# Fitting a minibinder to the sheet edge of a universal stress protein

The binder covers an exposed β-strand and the neighbouring helices and loops of a universal stress protein from Micrococcales. All structures and binding outcomes here are computed, not measured, and may be mistaken.

Target: MTILVAYSHTDEGAAALAHAARLSAKDAQDLVVFDLDASSTADDGSIAPGHLPEGSVADGHSVSWRGPDHQSQDAAGDLLDVAEQIGAEAIVVGVRRRSRVGKLILGSMALKIIIDANVPVIAVKAEQHER

Starting binder, 73 residues: HEKTIKEIFKEIVEDFKKKYKVEEVAPFFIEEELFAEIKISPNVVIIFNLKNKELTKEELAELLKEQLEKFSQ

Predicted starting complex, target first:
């Protein structure tokens, strides 16, 4: 079973990656990190691995890194194509929360993934600040 | 005699929340597509497309349970 995470270089992207890593490590599932802010020139969409969060290493599972095609104008579409190619069973995305209103703010990327995915989407909100 | 999806959710939501200790379970629409959300913590929500299926109360409860068991931490 493979978990796909929509990673970005933001607090919510880091939270999504951390949650996906814990989820995949718990059941020794494969993890594919799709870096929305990266660019791939490889035929398979692979990119250089980034930094994994604490507790993301487990015996018997793989972690691989992908990114949008360098000529793509649709990173979310590329992510959804990867989800289908790898047989992902869930997609993890980062989301923001409006202060005081308590509602999730879905960026256009997250919303497109939720609408168009053929698998469950796990939405993860970043913690506001350490304390 | 047929119940709406909202009515079916209302019938199961309180028992489901107690049994599985989730914060919220609700349907919602984006355009004409029906989704379910399971809020498992303040920071984590499972969202999936119900594919506009006609679901009995028992079928919906089982579907929600399956998603929760697969993806809760």
């Amino acid at each position: 079973m493979t978990i796909l995470v929509a990673y970005s270089h933001t607090d919510e992207g880091a939270a999504a990656l951390a949650h996906a890593a814990r989820l995949s490590a718990k059941d020794a599932q494969d993890l594919v990190v799709f870096d929305l802010d990266a660019s791939s020139t490889a035929d398979d969409g692979s990119i250089a691995p980034g930094h994994l969060p604490e507790g993301s290493v487990a015996d018997g599972h793989s972690v691989s890194w992908r990114g949008p095609d360098h000529q793509s104008q649709d990173a979310a579409g590329d992510l959804l194509d990867v989800a289908e190619q790898i047989g992902a069973e869930a997609i993890v995305v980062g989301v923001r929360r409006r202060s005081r209103v308590g509602k999730l703010i879905l960026g256009s990327m997250a919303l497109k993934i939720i609408i168009d995915a053929n698998v469950p989407v796990i939405a993860v909100k970043a913690e506001q600040h350490e304390r | 005699h047929e119940k709406t999806i909202k009515e079916i959710f209302k019938e199961i939501v309180e028992d489901f929340k107690k049994k599985y200790k989730v914060e919220e379970v609700a349907p919602f629409f984006i355009e004409e597509e029906l989704f379910a959300e399971i809020k498992i913590s303040p920071n984590v929500v499972i969202i999936f497309n119900l594919k506009n299926k006609e679901l009995t109360k028992e079928e919906l409860a089982e579907l929600l349970k399956e998603q929760l068991e697969k993806f809760s931490q």

The binder's third strand pairs with the target's, through backbone hydrogen bonds from binder Asn43, Val45 and Ile47 to target Lys125, Ala123 and Val121, respectively. Each round makes substitutions in the template, the best binder so far, beginning with this one.

## Round 1

How would you characterise the impact of N43G, I46A, K70L and Q73R on the bound state?

Result: It is predicted to be greatly destabilised. Binder Gly43 keeps the backbone bond to target Lys125 but loses asparagine's extra hydrogen bond and packing. Binder Arg73 gives up contact with target His19.

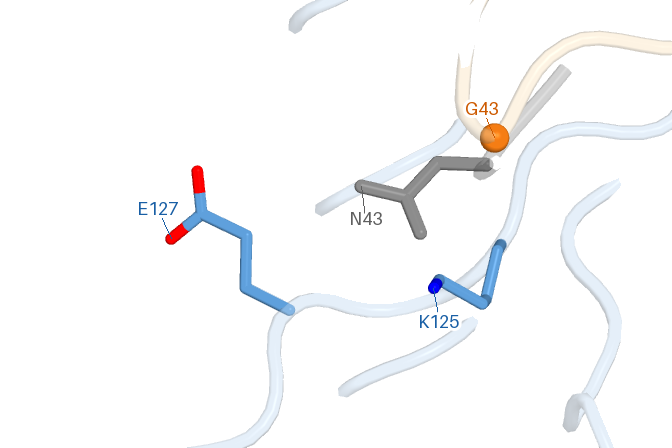
N43G near target Lys125 and Glu127, with old side chains gray, new ones orange and target residues blue. Only one of the repeated predictions is pictured each time, with dashes for its possible hydrogen bonds; the text goes by what most predictions agree on, which may be fewer bonds.

## Round 2

Is the P42A, N43G, I47V, Q73G variant an upgrade or a downgrade?

Result: A predicted downgrade. Binder Val47 maintains strand pairing but, a carbon shorter than isoleucine, stops packing against target Ile114. Both new glycines also shed contacts, so the cost may be shared.

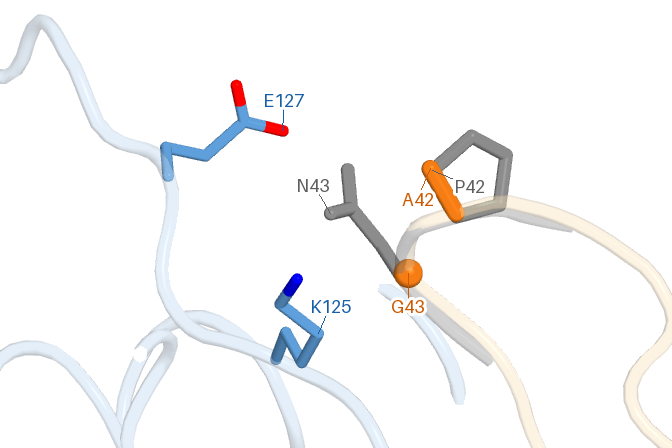
N43G and P42A near target Lys125 and Glu127.

## Round 3

What happens to binding with I30L, I46R, I47T and F71L?

Result: It likely falls sharply. No reliable complex emerges, so new contacts are unknown. Binder Ile30, Ile47 and Phe71 all cover hydrophobic target surface in the template, and altering them together may be too disruptive.

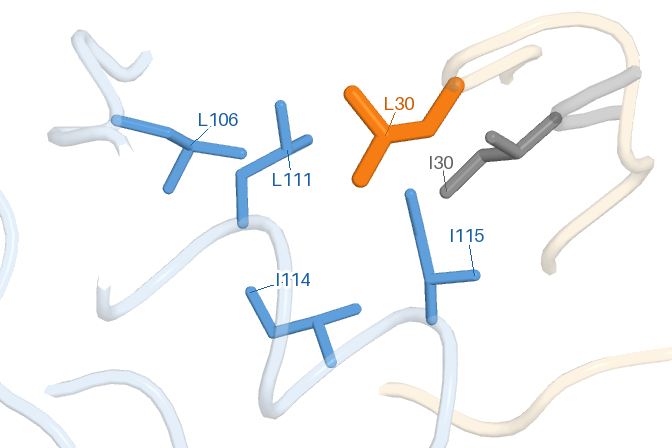
I30L near target Leu111, Ile114 and Ile115.

## Round 4

How do I30M, E33L, K39Q and F48G look for binding?

Result: Poor; predicted binding deteriorates greatly. Binder Met30 still covers target Leu111 and Ile115 and adds Ile114, but binder Gly48 leaves target Pro120. Flexible glycine may also weaken the pairing strand.

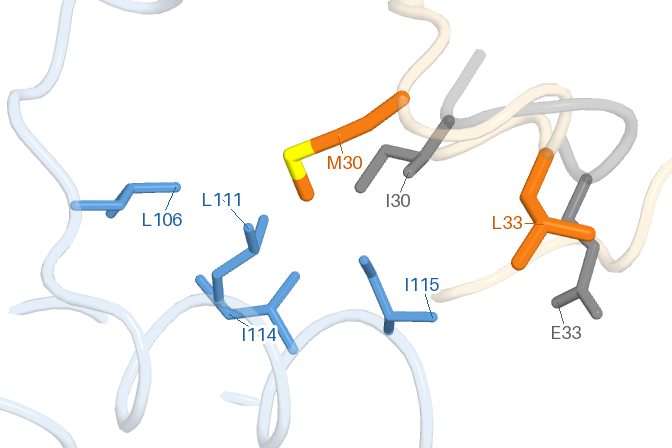
I30M and E33L near target Leu111, Ile114 and Ile115.

## Round 5

Is the effect of F35L, F48Y, K70E and F71L on affinity positive, negative or null?

Result: Strongly negative, as modelled. Binder Leu35 only grazes target Ile114, while binder Leu71 keeps target Pro120 but loses Ala90 and Ile122. Leucine seems too small to replace these rings.

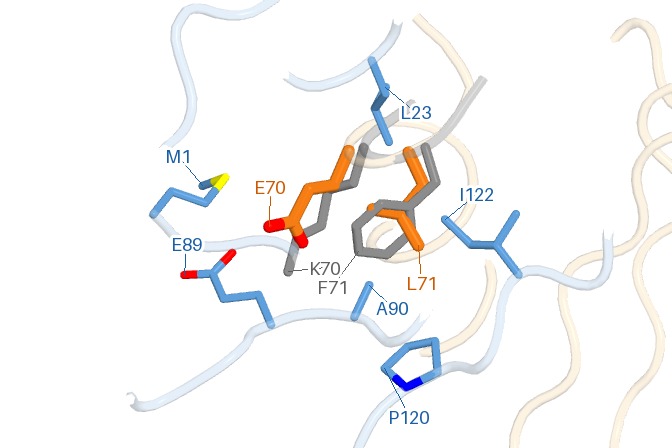
F71L and K70E near target Glu89, Ala90, Pro120 and Ile122.

## Round 6

Does the I30A, I47Y, F71D, Q73N variant gain or lose affinity?

Result: It is expected to lose affinity. Binder Tyr47 reaches target Leu104 and Ala123 as well as Ile114, but the other substituted residues lose their contacts and the binder shifts. Charged aspartate is a poor chemical match for the nonpolar patch under binder position 71.

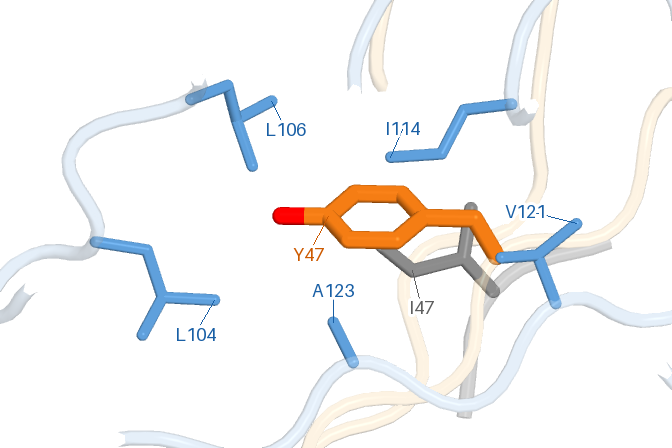
I47Y near target Leu104, Ile114 and Ala123.

## Round 7

What do F35I, K39R, P42G and N43D do to the bound state?

Result: They are predicted to destabilise it. Binder Ile35 still meets target Ile114, and binder Arg39 avoids the like charge of target Arg97. Binder Asp43 keeps only its backbone bond to target Lys125, forming no salt bridge. The contacts reveal no clear cause.

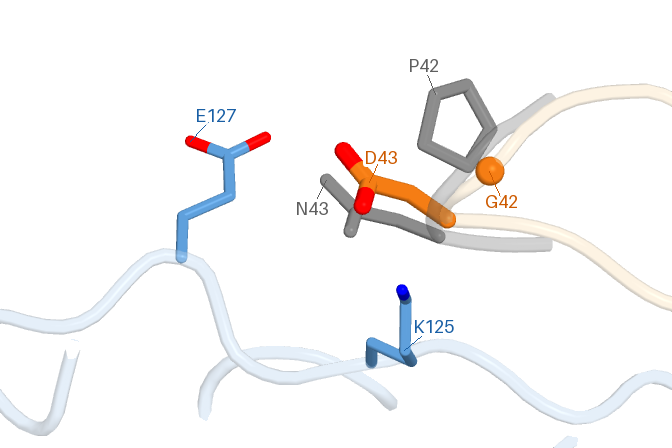
N43D and P42G near target Lys125 and Glu127.

## Round 8

For binding, is the E33N, P42K, V44T, F48V variant an upgrade or a downgrade?

Result: Neither; a sideways move in the model, so the template stays. Binder Thr44 loosens from target His19 and binder Val48 leaves target Pro120. A new bond from binder Lys42's backbone to target Lys125 may compensate. Both threonine and valine are β-branched, which suits a strand.

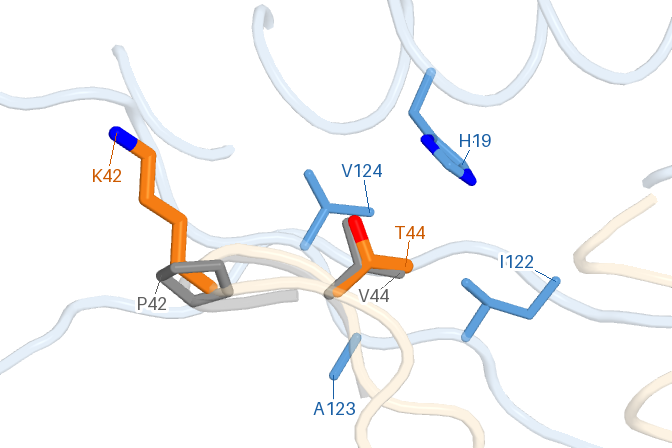
V44T and P42K near target His19, Ile122 and Ala123.

## Round 9

Where does binding go with P42E, I46V, K70W and F71S?

Result: It likely goes down. Binder Glu42 gains a salt bridge to target Arg97, and binder Trp70 covers target Ala90 and Ile122. Little Ser71 in the binder loses all steady contact, and the neighbouring ring apparently cannot make up the difference.

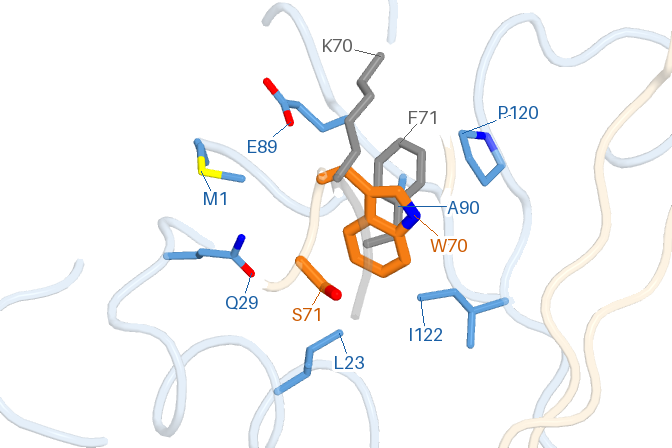
K70W and F71S near target Ala90, Pro120 and Ile122, with the old binder overlaid on the new pose.

## Round 10

How does the K17R, N43T, I46L, F71Y variant look for binding?

Result: Poor; computed binding deteriorates. Binder Tyr71 holds target Ala90 and Ile122 but not Pro120, and binder Thr43 retains only its backbone bond. Binder Leu46 makes the same light contacts as isoleucine, though it generally favors strands less.

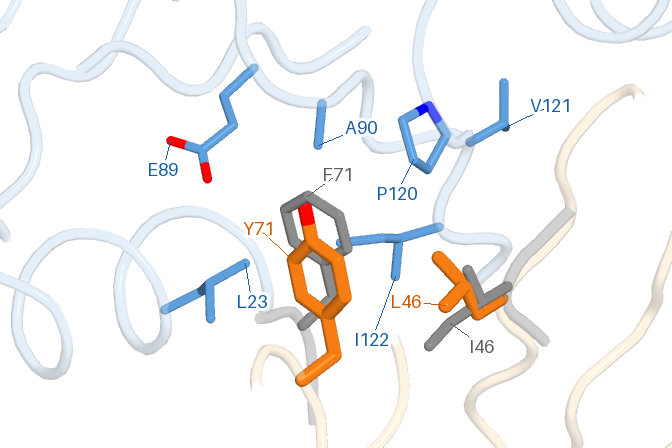
F71Y and I46L near target Ala90, Pro120 and Ile122.

## Round 11

Are I30S, I47V, K70L and F71Y positive, negative or null for affinity?

Result: Strongly negative, by prediction. Small, polar Ser30 in the binder only brushes target Leu111 and Ile115, probably leaving them poorly buried. Binder Val47 still packs against target Ile114 this time, while binder Tyr71 retains only target Ile122.

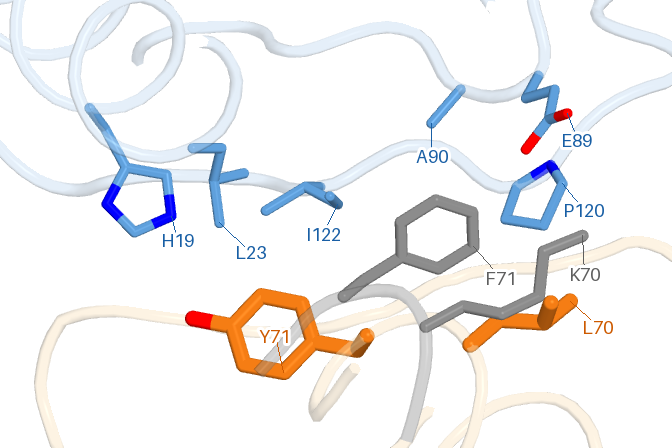
F71Y and K70L near target Glu89, Ala90 and Ile122.

## Round 12

Relative to the template, does the V45R, Q67Y, F71K, Q73M variant gain or lose affinity?

Result: It loses predicted affinity. Binder Arg45 hydrogen-bonds to the backbone of target Gly102 but brings positive charge close to target Arg98, a likely repulsion. Binder Lys71 keeps only target Ile122, though binder Tyr67 covers target Pro120.

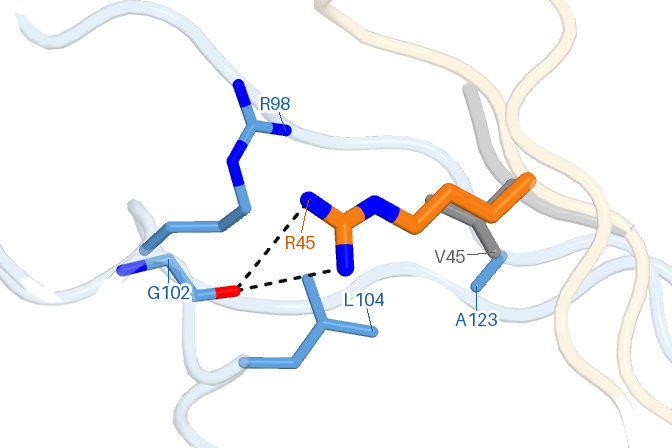
V45R near target Arg98, Gly102 and Leu104.

## Round 13

How do F35I, N43Q, V44S and Q73D affect the bound state?

Result: It is greatly destabilised in the model. Binder Ile35 slips from target Ile114, and binder Ser44 and Asp73 both stop packing against target His19. Binder Gln43 reaches target Glu127, but that seems small recompense.

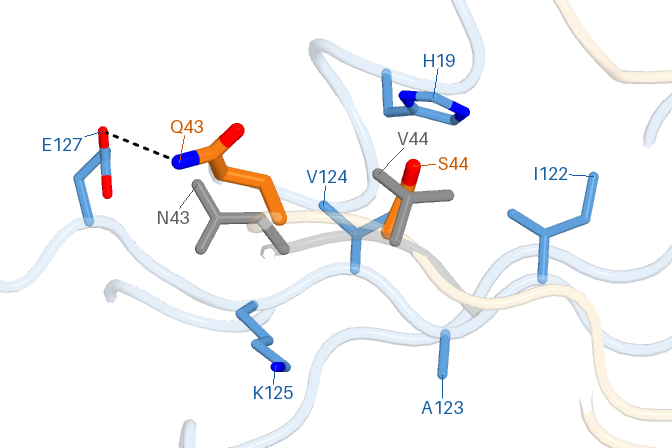
N43Q and V44S near target His19, Lys125 and Glu127.

## Round 14

Do K39Q, V45L, I46L and Q67I make an upgrade or a downgrade?

Result: An expected downgrade. Binder Leu45 packs against target Leu104 and Lys125, while binder Asn43 loses its packing on that lysine. Binder Ile67 gains target Pro120, and binder Leu46 changes little. These contacts do not explain the decline.

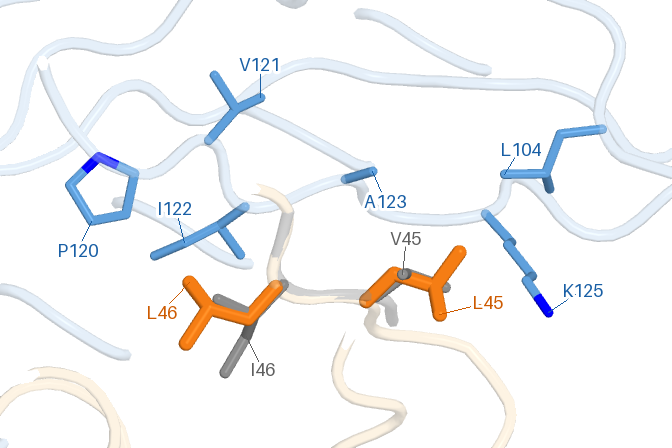
V45L and I46L near target Leu104, Ile122 and Lys125.

## Round 15

What happens to binding with F35Y, K39Q, V45L and Q73N?

Result: It likely stays put, and the template is kept. Binder Tyr35 preserves a ring against target Ile114, and binder Leu45 covers target Leu104. Binder Gln39 removes the like charge near target Arg97, without an overall gain.

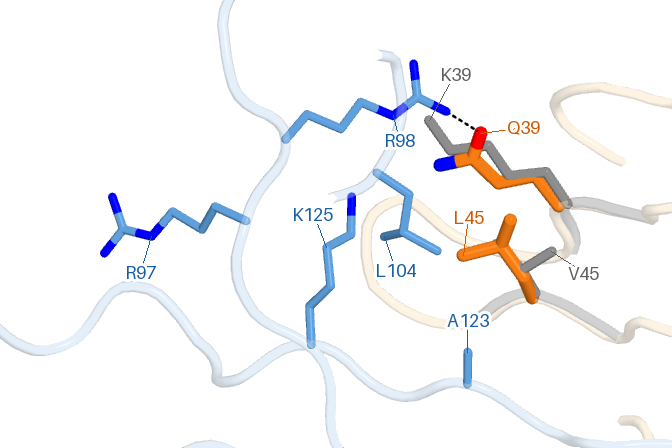
V45L and K39Q near target Arg97, Leu104 and Lys125.

## Round 16

How do F35G, I46V, F71Q and S72M look for binding?

Result: Very poor; predicted binding deteriorates greatly. The complex is too uncertain for contacts to be read. The binder loses the rings covering target Ile114 and Ile122, plausibly weakening both flanks of the paired strand.

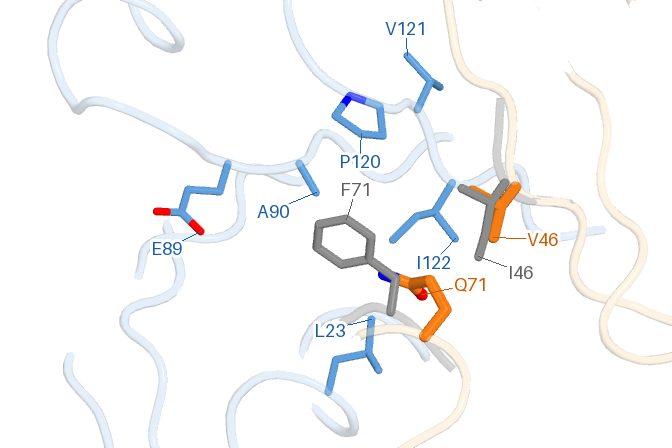
F71Q and I46V near target Ala90, Pro120 and Ile122.

## Round 17

Is the effect of V25G, F28M, N43T and F71Y positive, negative or null?

Result: Positive for predicted affinity, and this variant becomes the template. Binder Tyr71, on the second helix, packs against target Leu23, Glu89, Ala90 and Ile122 and hydrogen-bonds to Glu89, which phenylalanine cannot do. Binder Thr43 keeps the strand pairing.

That tyrosine bond is absent in rounds 10 and 11, so context seems to matter. Binder Gly25 and Met28, on the first strand, make no steady target contact but might adjust the fold. No single substitution can be credited.

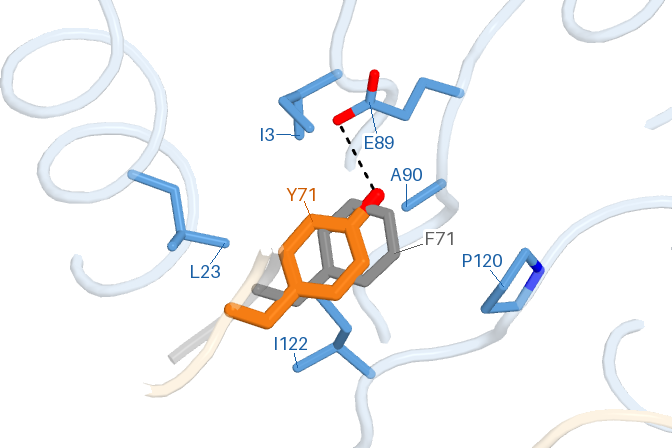
F71Y near target Leu23, Glu89, Ala90 and Ile122.

## Round 18

Does the E31N, V44M, V45A, Q67L variant gain or lose affinity against the new template?

Result: It is predicted to lose affinity. Binder Met44 trades target His19 for Leu23 and Val124, while binder Ala45 keeps its backbone bond. Binder Leu67 spreads onto target Ala90 as binder Tyr71 loses both that contact and its bond to target Glu89, suggesting the tyrosine is crowded out.

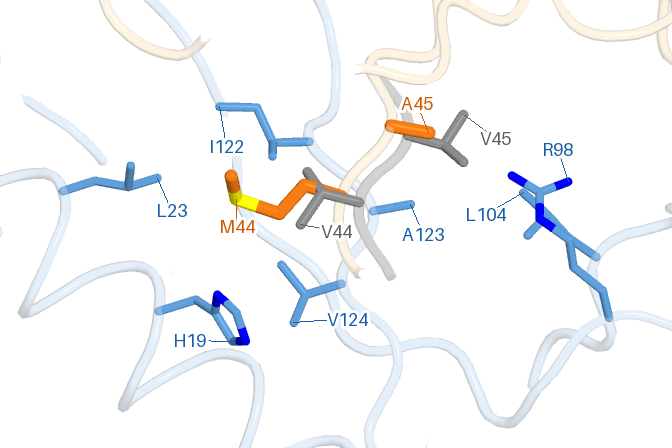
V44M and V45A near target His19, Leu23 and Ala123.

## Round 19

What impact do E37V, I38L, V45L and Q67N have on the bound state?

Result: It is predicted to be stabilised, and all four are kept. Binder Leu45 restores packing against target Leu104, lacking in the template. Binder Asn67 eases off target Pro120, while binder Tyr71 packs there and bonds to the backbone of target Glu89. Binder Val37 and Leu38 make no steady contact. V45L brings no overall gain in rounds 14 and 15, so the combination probably matters.

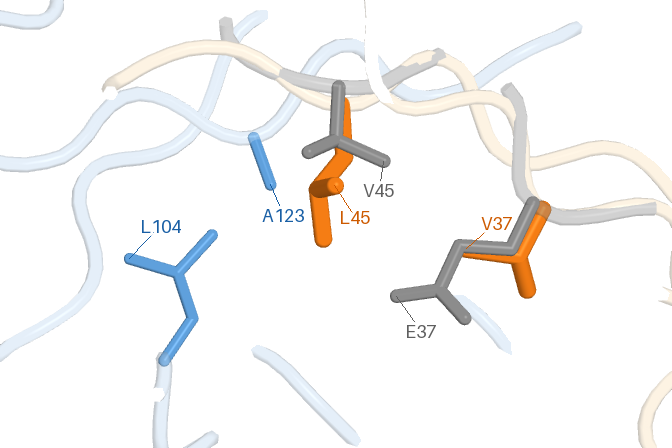
V45L and E37V near target Leu104 and Ala123.

## The best design

The round 19 variant is the best overall, predicted to bind far better than the start, with a confidently modelled interface. It carries V25G, F28M, E37V, I38L, N43T, V45L, Q67N and F71Y.

Final binder: HEKTIKEIFKEIVEDFKKKYKVEEGAPMFIEEELFAVLKISPTVLIIFNLKNKELTKEELAELLKENLEKYSQ

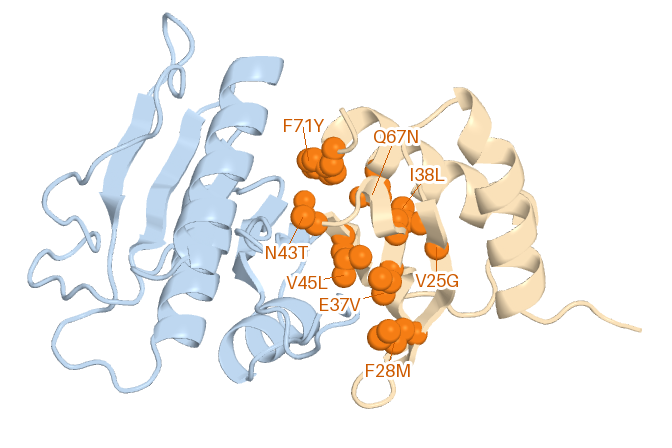
The final complex, with the target pale blue, the binder pale orange and side chains that differ from the start as orange spheres.

## What this target wants

The predictions favor a paired strand with hydrophobic cover on both flanks. Binder positions 43, 45 and 47 supply backbone bonds to target Lys125, Ala123 and Val121. The preferred binder has threonine at 43, valine at 44 against target His19, leucine at 45 against target Leu104, and isoleucine at 47 against target Ile114.

On one flank, binder Ile30 and an aromatic ring at 35 cover target Ile114 and Ile115. On the other, binder Phe48 meets target Pro120, though valine is tolerated in one combination. Binder position 71 favors a ring over target Ala90, Pro120 and Ile122, ideally a tyrosine placed to bond with target Glu89.

Because substitutions come in groups, the cautions are inferences. The predictions disfavor small or nonaromatic residues at binder position 71, small ones at 30, glycine in the pairing strand, and positive charge at 45 near target Arg98. Every variant replacing binder Ile46 or Ile47 also has weaker predicted binding, so both are best kept.